Designing a minibinder against the ferric uptake regulation protein

The target is the bacterial ferric uptake regulation protein: MDYHQQLIENGLSATSSRVAIYKFVHEHNTGITAEEIYVLSQKKNLKISLATTYRVLAEFENRKLVKRAVLGKSNRGIYTPASNKINLNIINTKTGKSLPYDYDEKIEELLENLLKNIDEEVLNIEVNLYK

The binder starts as: SPEAEYRRRLRYYRRMARKLAAILRELFDYPGVEEAILYVELGANVDITIIVTDDSVTIDVVIFN

Computed backbone of the complex, before any changes:
Amino acid sequence: MDYHQQLIENGLSATSSRVAIYKFVHEHNTGITAEEIYVLSQKKNLKISLATTYRVLAEFENRKLVKRAVLGKSNRGIYTPASNKINLNIINTKTGKSLPYDYDEKIEELLENLLKNIDEEVLNIEVNLYK
Amino acid sequence: SPEAEYRRRLRYYRRMARKLAAILRELFDYPGVEEAILYVELGANVDITIIVTDDSVTIDVVIFN
């Protein structure tokens, strides 16, 4: 995956911060928050502030490089790659944290059944489950 | 007429949305699920948003262009 080239093709300069944040979103393609990206960047000794992380994610959302889902009652967002045609988020409303995609095999059956009932081209499916 | 075509497409996609909502509601048999939101974008310039809770179903269909 050439993240540098993807940013250039979408009208953004490929700064180290943009490339790093874009890479984190793609490596955690079941969903990641700005705060989680910030923690990961600090662990890797990347000097990226939380404010820069929010600003970069907003740039990506505006350019349709990532998708944002609202985390329950907070104004926080979970981000997934725009290249994902199907996005599933399982959100704990008390903690505001998302759960892994393969949480329940019956959820995978749900997605299959949804797709069976759409007999035309699908550009995007987002399923957000709140527990 | 363009109005008749729009209404026919709206009926079609609302029927699709009701089927999707029924599937989504089956998840409320699992403990802890309080709300489910399904957002679908179709190549035919149709966006469908479905919000299901244990006591309601909200369907919004937007046909554009």
């Amino acid at each position: 995956m050439d993240y540098h080239q993807q940013l250039i093709e979408n009208g953004l300069s490929a700064t180290s911060s943009r490339v790093a944040i874009y890479k984190f979103v793609h490596e955690h393609n079941t969903g990641i928050t700005a705060e989680e990206i910030y923690v990961l960047s600090q662990k890797k000794n990347l000097k990226i502030s939380l404010a820069t992380t929010y600003r970069v994610l907003a740039e990506f959302e505006n350019r349709k490089l990532v998708k944002r889902a609202v985390l329950g009652k907070s104004n926080r967002g979970i981000y997934t790659p725009a290249s994902n045609k199907i996005n599933l988020n399982i959100i704990n409303t008390k903690t505001g944290k998302s759960l892994p995609y393969d949480y329940d095999e019956k959820i995978e059956e749900l997605l299959e059944n949804l797709l069976k009932n759409i007999d035309e081209e699908v550009l995007n499916i987002e399923v957000n489950l709140y527990k | 007429s363009p109005e008749a075509e729009y209404r026919r497409r709206l009926r079609y996609y609302r029927r699709m949305a009701r089927k999707l909502a029924a599937i989504l509601r089956e998840l409320f048999d699992y403990p802890g699920v309080e709300e489910a939101i399904l957002y679908v974008e179709l190549g035919a310039n149709v966006d469908i948003t479905i919000i299901v809770t244990d006591d309601s179903v909200t369907i919004d269909v937007v046909i554009f262009n």

All structures and outcomes here are computed rather than measured, and real binding may differ.

1. What does Y30L+L42E do to complex formation, compared with the starting binder, our first reference? It is predicted to be strongly disfavoured. In the reference, the binder's helical Y30 rests against target K106, and its strand residue L42 against target E120 and V122. The candidate has no reliable placement on the target. A glutamate beside target E120 might be repelled, but the loss of the tyrosine could also matter. Neither swap is kept.

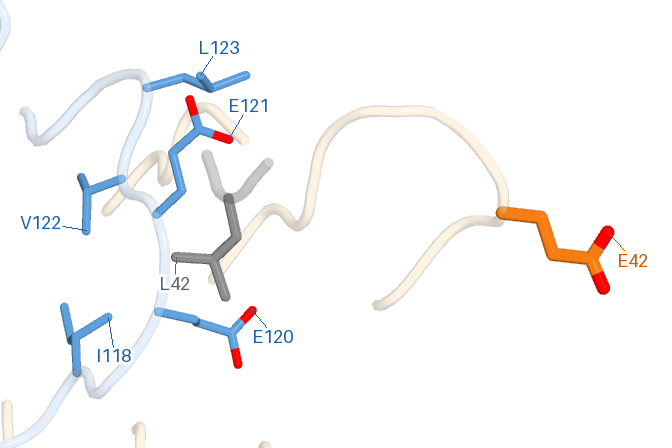
L42E, overlaid on the reference pose near target I118, E120 and V122, with the old side chain gray, the new one orange and target residues blue. Here and below, any dashes link polar atoms that lie close in one sampled model; the text follows the consensus of the predictions, so the two can differ.

2. E34D: keep or toss? Either would do, as predicted binding is about the same, so the reference stays. The shorter side chain loses touch with target K131, but the backbone hydrogen bond to target Y130 survives. Elsewhere, binder D29 gains a salt bridge to target K106, and binder Y30 moves from that lysine to target I90 and I107.

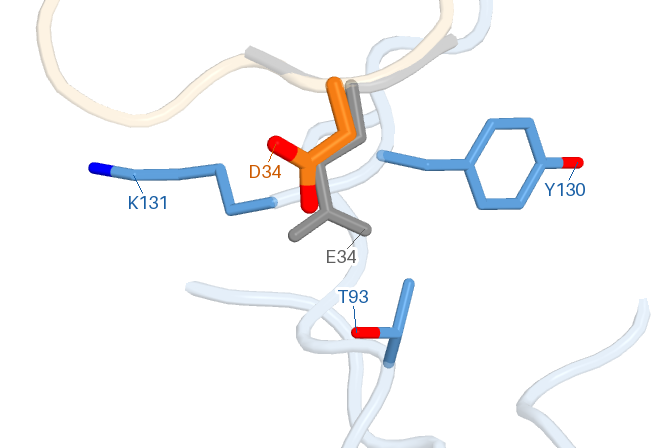
E34D beside target T93, Y130 and K131.

3. Can you tell whether A44S gains or loses affinity? Neither, by the prediction, and it is not kept. This loop alanine only grazes target E120, whereas serine hydrogen bonds to it, and binder Y12 gains a hydrogen bond to target D119. Such bonds may earn little because they replace bonds to water.

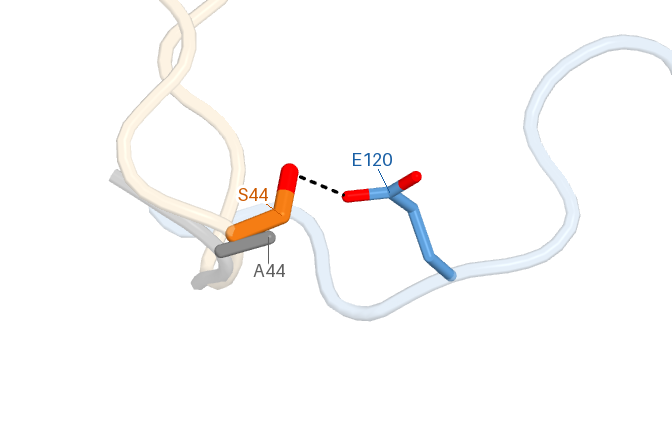
A44S beside target E120.

4. How does M16L+E34D look for binding? Unremarkable: predicted binding hardly moves, and the reference stands. On the binder's helix, M16 lies against target I118, while leucine meets target N117 instead. Binder I23 loses N117, and binder Y30 reaches target I107. The aspartate again keeps the backbone bond to target Y130 and gives up K131.

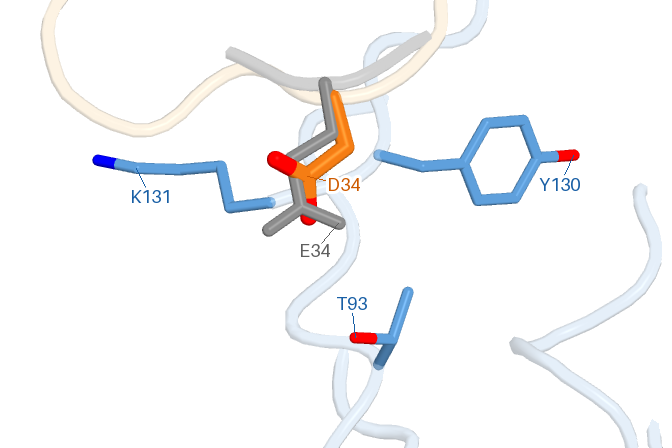
E34D with target T93, Y130 and K131 nearby.

5. What would you predict for complex formation with Y13R+L38E? It is computed to be heavily disfavoured, so both swaps go. In the reference, binder Y13 touches and hydrogen bonds to target E120, and the binder's strand residue L38 meets target L114. No dependable pose emerges afterwards. Putting a charge against that leucine is probably costly, though this pair cannot separate the two effects.

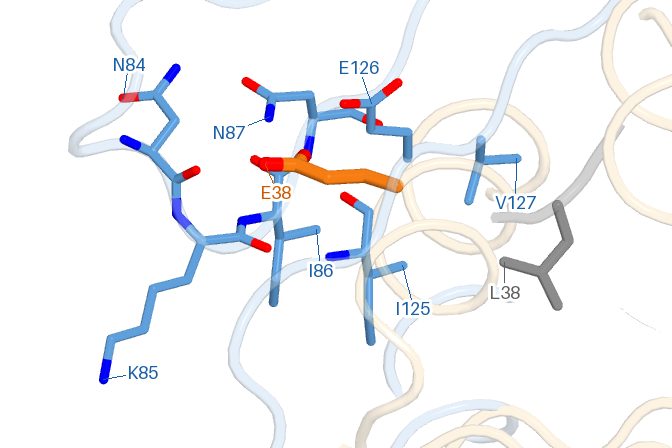
L38E, overlaid on the reference pose near target I125, E126 and V127.

6. Would you keep or toss N45G? It makes little difference to predicted binding, and the asparagine stays. Position 45 lies in the binder's second strand, where neither residue holds a lasting contact with the target, which may be why the side chain is dispensable.

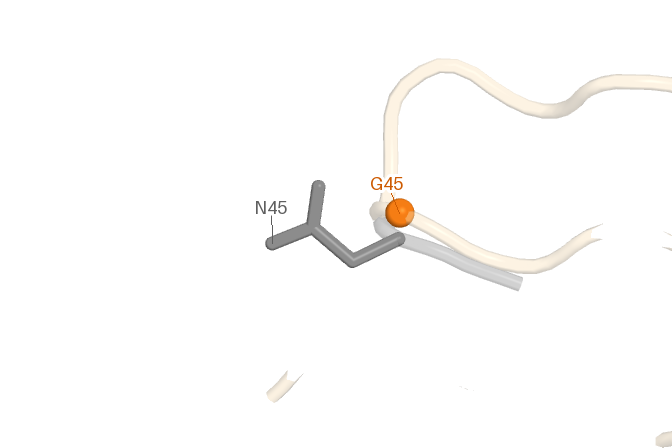
N45G, with no target residue close enough to draw.

7. Does I23V+L38S gain or lose affinity against the reference? It is predicted to lose a great deal, and is dropped. The binder's helical I23 nestles among target L110, N113, L114 and N117, with binder L38 also meeting L114. The candidate cannot be placed with confidence. Both swaps remove hydrocarbon, plausibly leaving this largely greasy face of the target helix poorly covered.

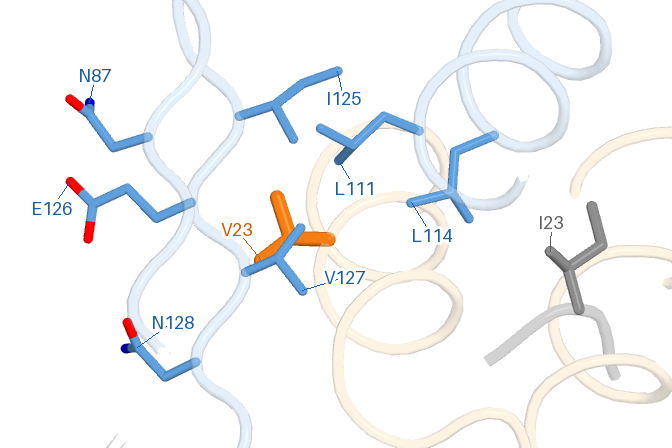
I23V, overlaid on the reference pose near target L111, L114, I125 and V127.

8. How does L38T look on its own? Very poor: predicted binding deteriorates sharply, so leucine stays. Its contact with target L114 gives way to an uncertain pose, and this time a single swap is responsible. Threonine generally suits strands, but it is smaller and more polar. A need for hydrophobic bulk here would also fit the candidates carrying glutamate and serine.

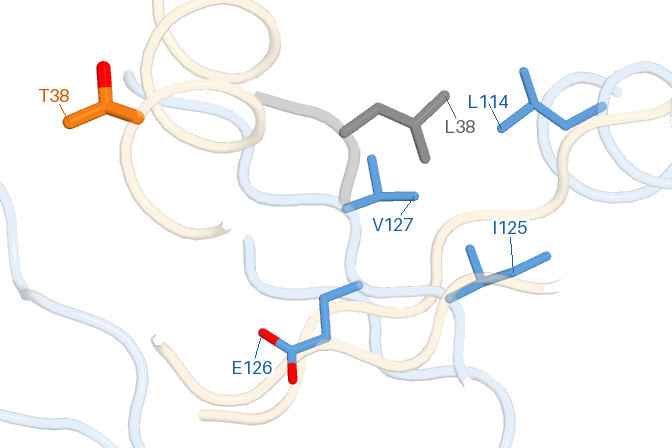
L38T, overlaid on the reference pose near target L114, I125 and V127.

9. What happens to complex formation with F28H? It is predicted to be favoured, and this candidate becomes the reference. Neither residue at this helix position steadily touches the target, so any effect is presumably indirect. Binder E26, Y30 and V33 gain contacts with target L110, I107 and L129 respectively, while binder I23 loses target N117 and binder L27 loses target L129. The contacts do not reveal why histidine brings this shift.

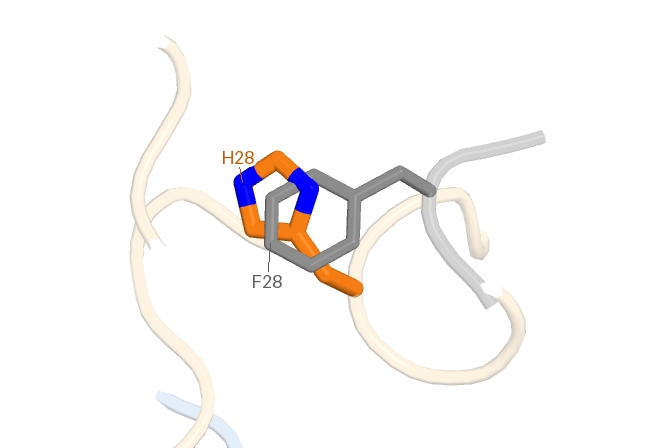
F28H, with no target residue near enough to show.

10. F64H: keep or toss? Toss; predicted binding is far worse. F64 sits in a binder loop with no persistent target contact, yet with histidine the complex has no trustworthy pose. The interface contacts do not explain this. Perhaps the phenylalanine supports the binder's own fold.

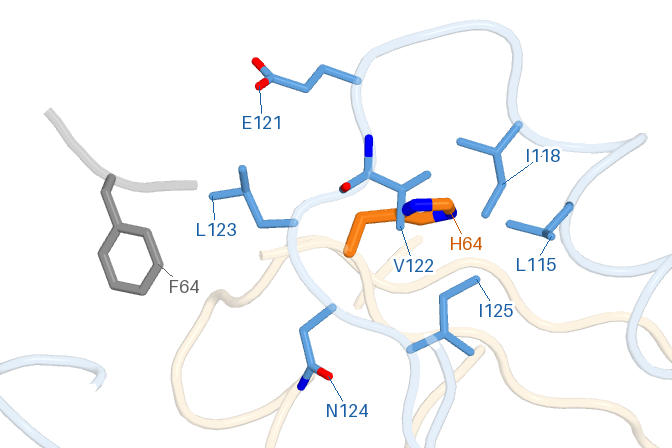
F64H, overlaid on the reference pose near target I118, V122 and I125.

11. Would you say L24F+E41D gains or loses affinity? It is predicted to lose, and is set aside. On the binder's helix, L24 only brushes target V127, while phenylalanine presses against it. On the strand, aspartate preserves the backbone bonds to target L123 and N124. Binder L27 regains target L129, but binder E26 and V33 lose target L110 and L129 respectively. The ring may displace its neighbours, though neither swap is tested alone.

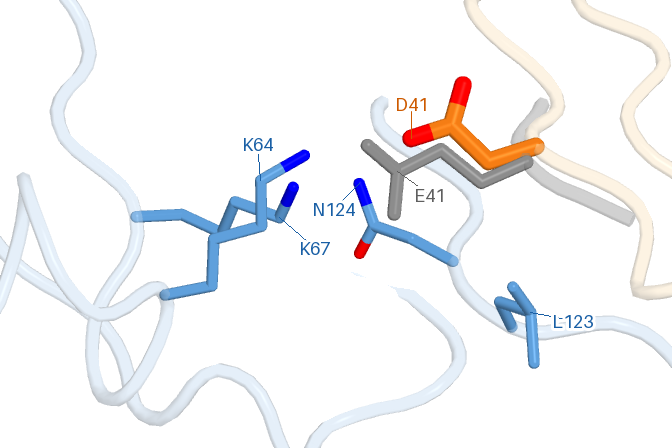
E41D near target K64, K67, L123 and N124.

12. How does E26T+L42F look? Poor: modelled binding weakens, and the reference holds. The binder's helical E26 forms a salt bridge with target K106 and leans on L110; threonine loses the bridge and scarcely reaches the leucine. Binder F42 adds target I118 to the existing contacts with E120 and V122. Among other shifts, binder M16 loses target I118 and binder I23 loses target L110. Lost charge pairing, crowding or both could be responsible.

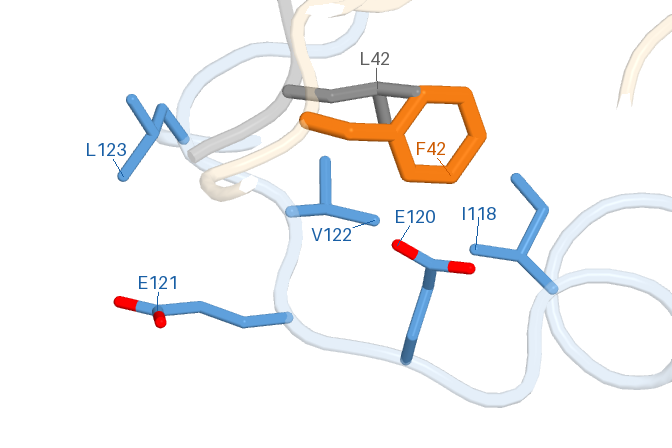
L42F near target I118, E120 and V122.

13. What do you expect of A44L for complex formation? It is predicted to be strongly disfavoured, so alanine remains. That small loop residue skims target E120, whereas the leucine candidate finds no convincing pose. Since serine is tolerated in the earlier reference, the position may have room only for a small side chain.

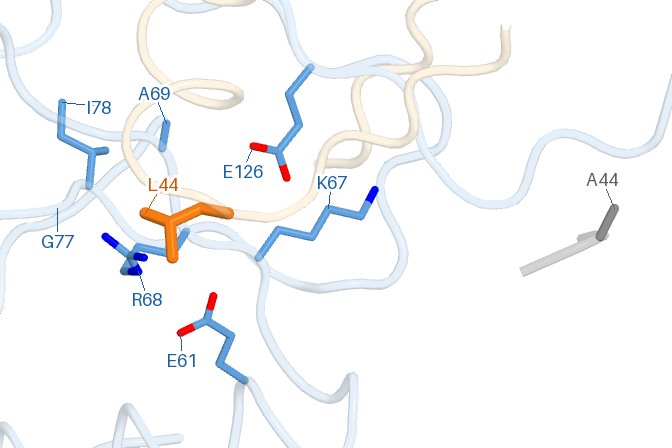
A44L, overlaid on the reference pose near target K67, R68, A69 and E126.

14. Keep or toss E34K? Either, since predicted binding is essentially unchanged; the reference keeps its glutamate. Lysine retains the backbone bond to target Y130 and adds contact with K131, while binder L38 reaches target I125. Tolerance of a reversed charge suggests that this strand position works mainly through its backbone.

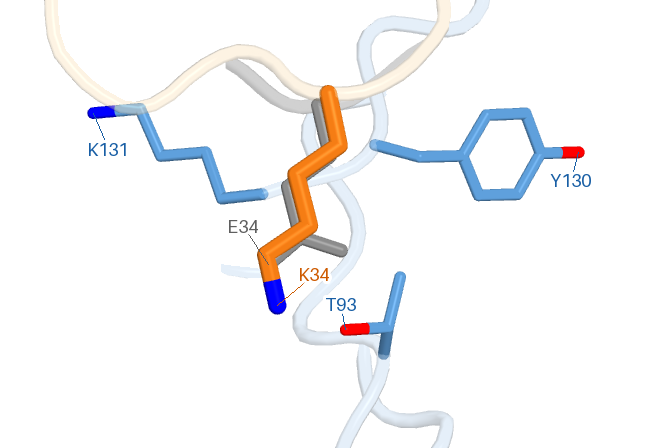
E34K beside target T93, Y130 and K131.

15. Is affinity gained or lost with I23F+E26K? Lost, in the prediction, so neither swap goes forward. Binder F23 keeps target N113 and L114 but trades L110 for N117. Binder K26 still touches target L110, but the salt bridge to target K106 is gone, and binder M16 loses target I118. Like charges may repel, or the ring may fit less well; the pair leaves this open.

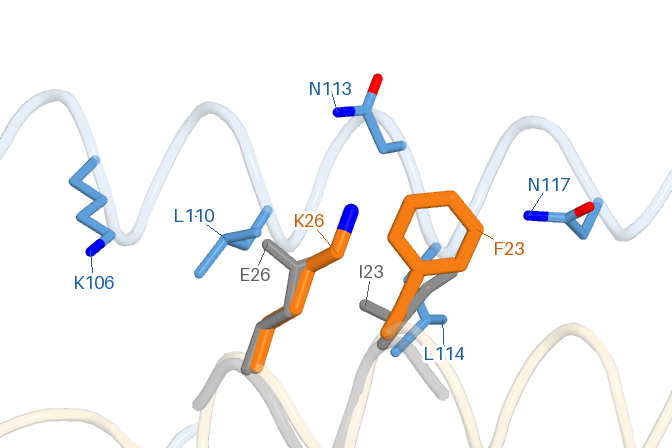
I23F+E26K facing target K106, L110, N113, L114 and N117.

16. How does A4E+P31A look for binding? Promising: predicted binding improves, and both swaps enter the reference. Both lie in the binder's helix. Position 4 has no stable target contact before or after, and position 31 merely trades a faint touch on target K131 for one on L129. Binder L27, V33 and L38 gain target L129, Y130 and I125 respectively, while binder M16 loses target I118. Removing a rigid proline might let nearby residues settle, but neither swap can be credited alone.

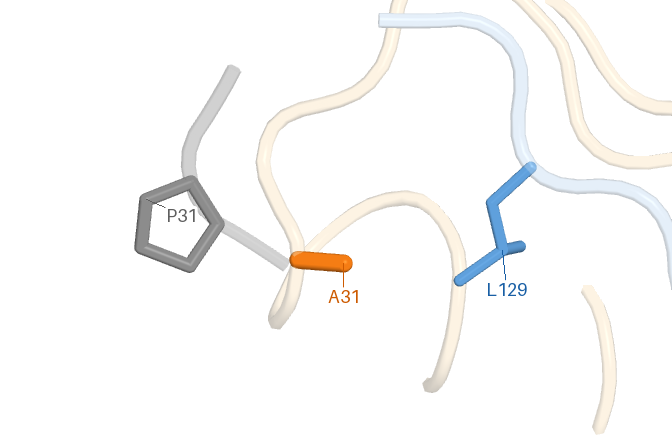
P31A near target L129, with the earlier binder overlaid on the candidate's pose.

17. What does E34D+A44S do to complex formation? It is predicted to leave it about the same, and the reference is retained. Binder D34 maintains the backbone bond to target Y130, binder S44 turns a glancing contact with target E120 into a hydrogen bond, and binder M16 regains target I118. This echoes the indifferent result of each swap alone.

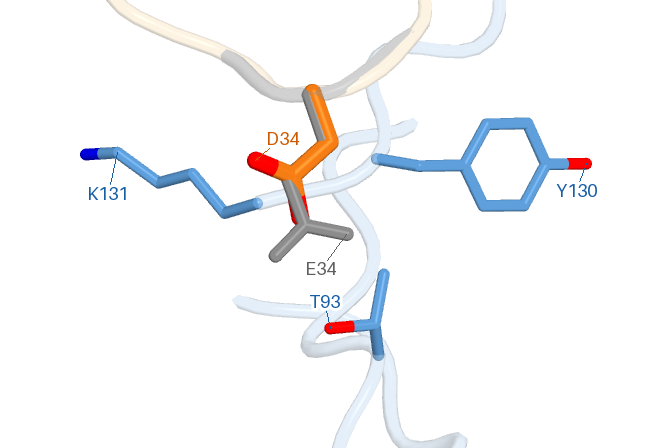
E34D next to target T93, Y130 and K131.

The best design overall carries A4E+F28H+P31A and is predicted to bind better than the start, with a confidently modelled interface: SPEEEYRRRLRYYRRMARKLAAILRELHDYAGVEEAILYVELGANVDITIIVTDDSVTIDVVIFN

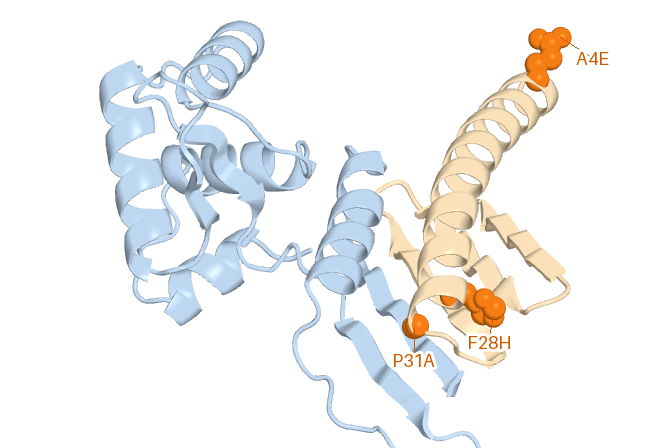
The whole final complex, with the target pale blue, the binder pale orange and the side chains of A4E+F28H+P31A as orange spheres.

So what does this target want? The predictions favour a binder strand that pairs with the target's, using the backbones of binder E34, E35, I37, Y39, E41 and the adjoining G43 along the target stretch from Y130 back to E121. They also favour hydrophobic side chains beside this pairing: binder L20, I23, L27, L38 and V40 cover target I107, L110, L114, I118, I125 and L129. Leucine at 38 has the clearest support.

At the edges, the favoured design keeps binder Y13 and L42 against target E120, binder Y30 against target D104, K106 and I107, and binder V33 against target L129 to K131. An acidic residue at binder 26 seems suitable, although the evidence there, as at 13, 23, 30 and 42, comes only from paired swaps. The predictions also favour binder H28, and E4 together with A31, while positions 34 and 45 tolerate the swaps tried. They argue against polar residues at 38, bulk at 44 and histidine at 64, and give little reward for an extra hydrogen bond to target E120.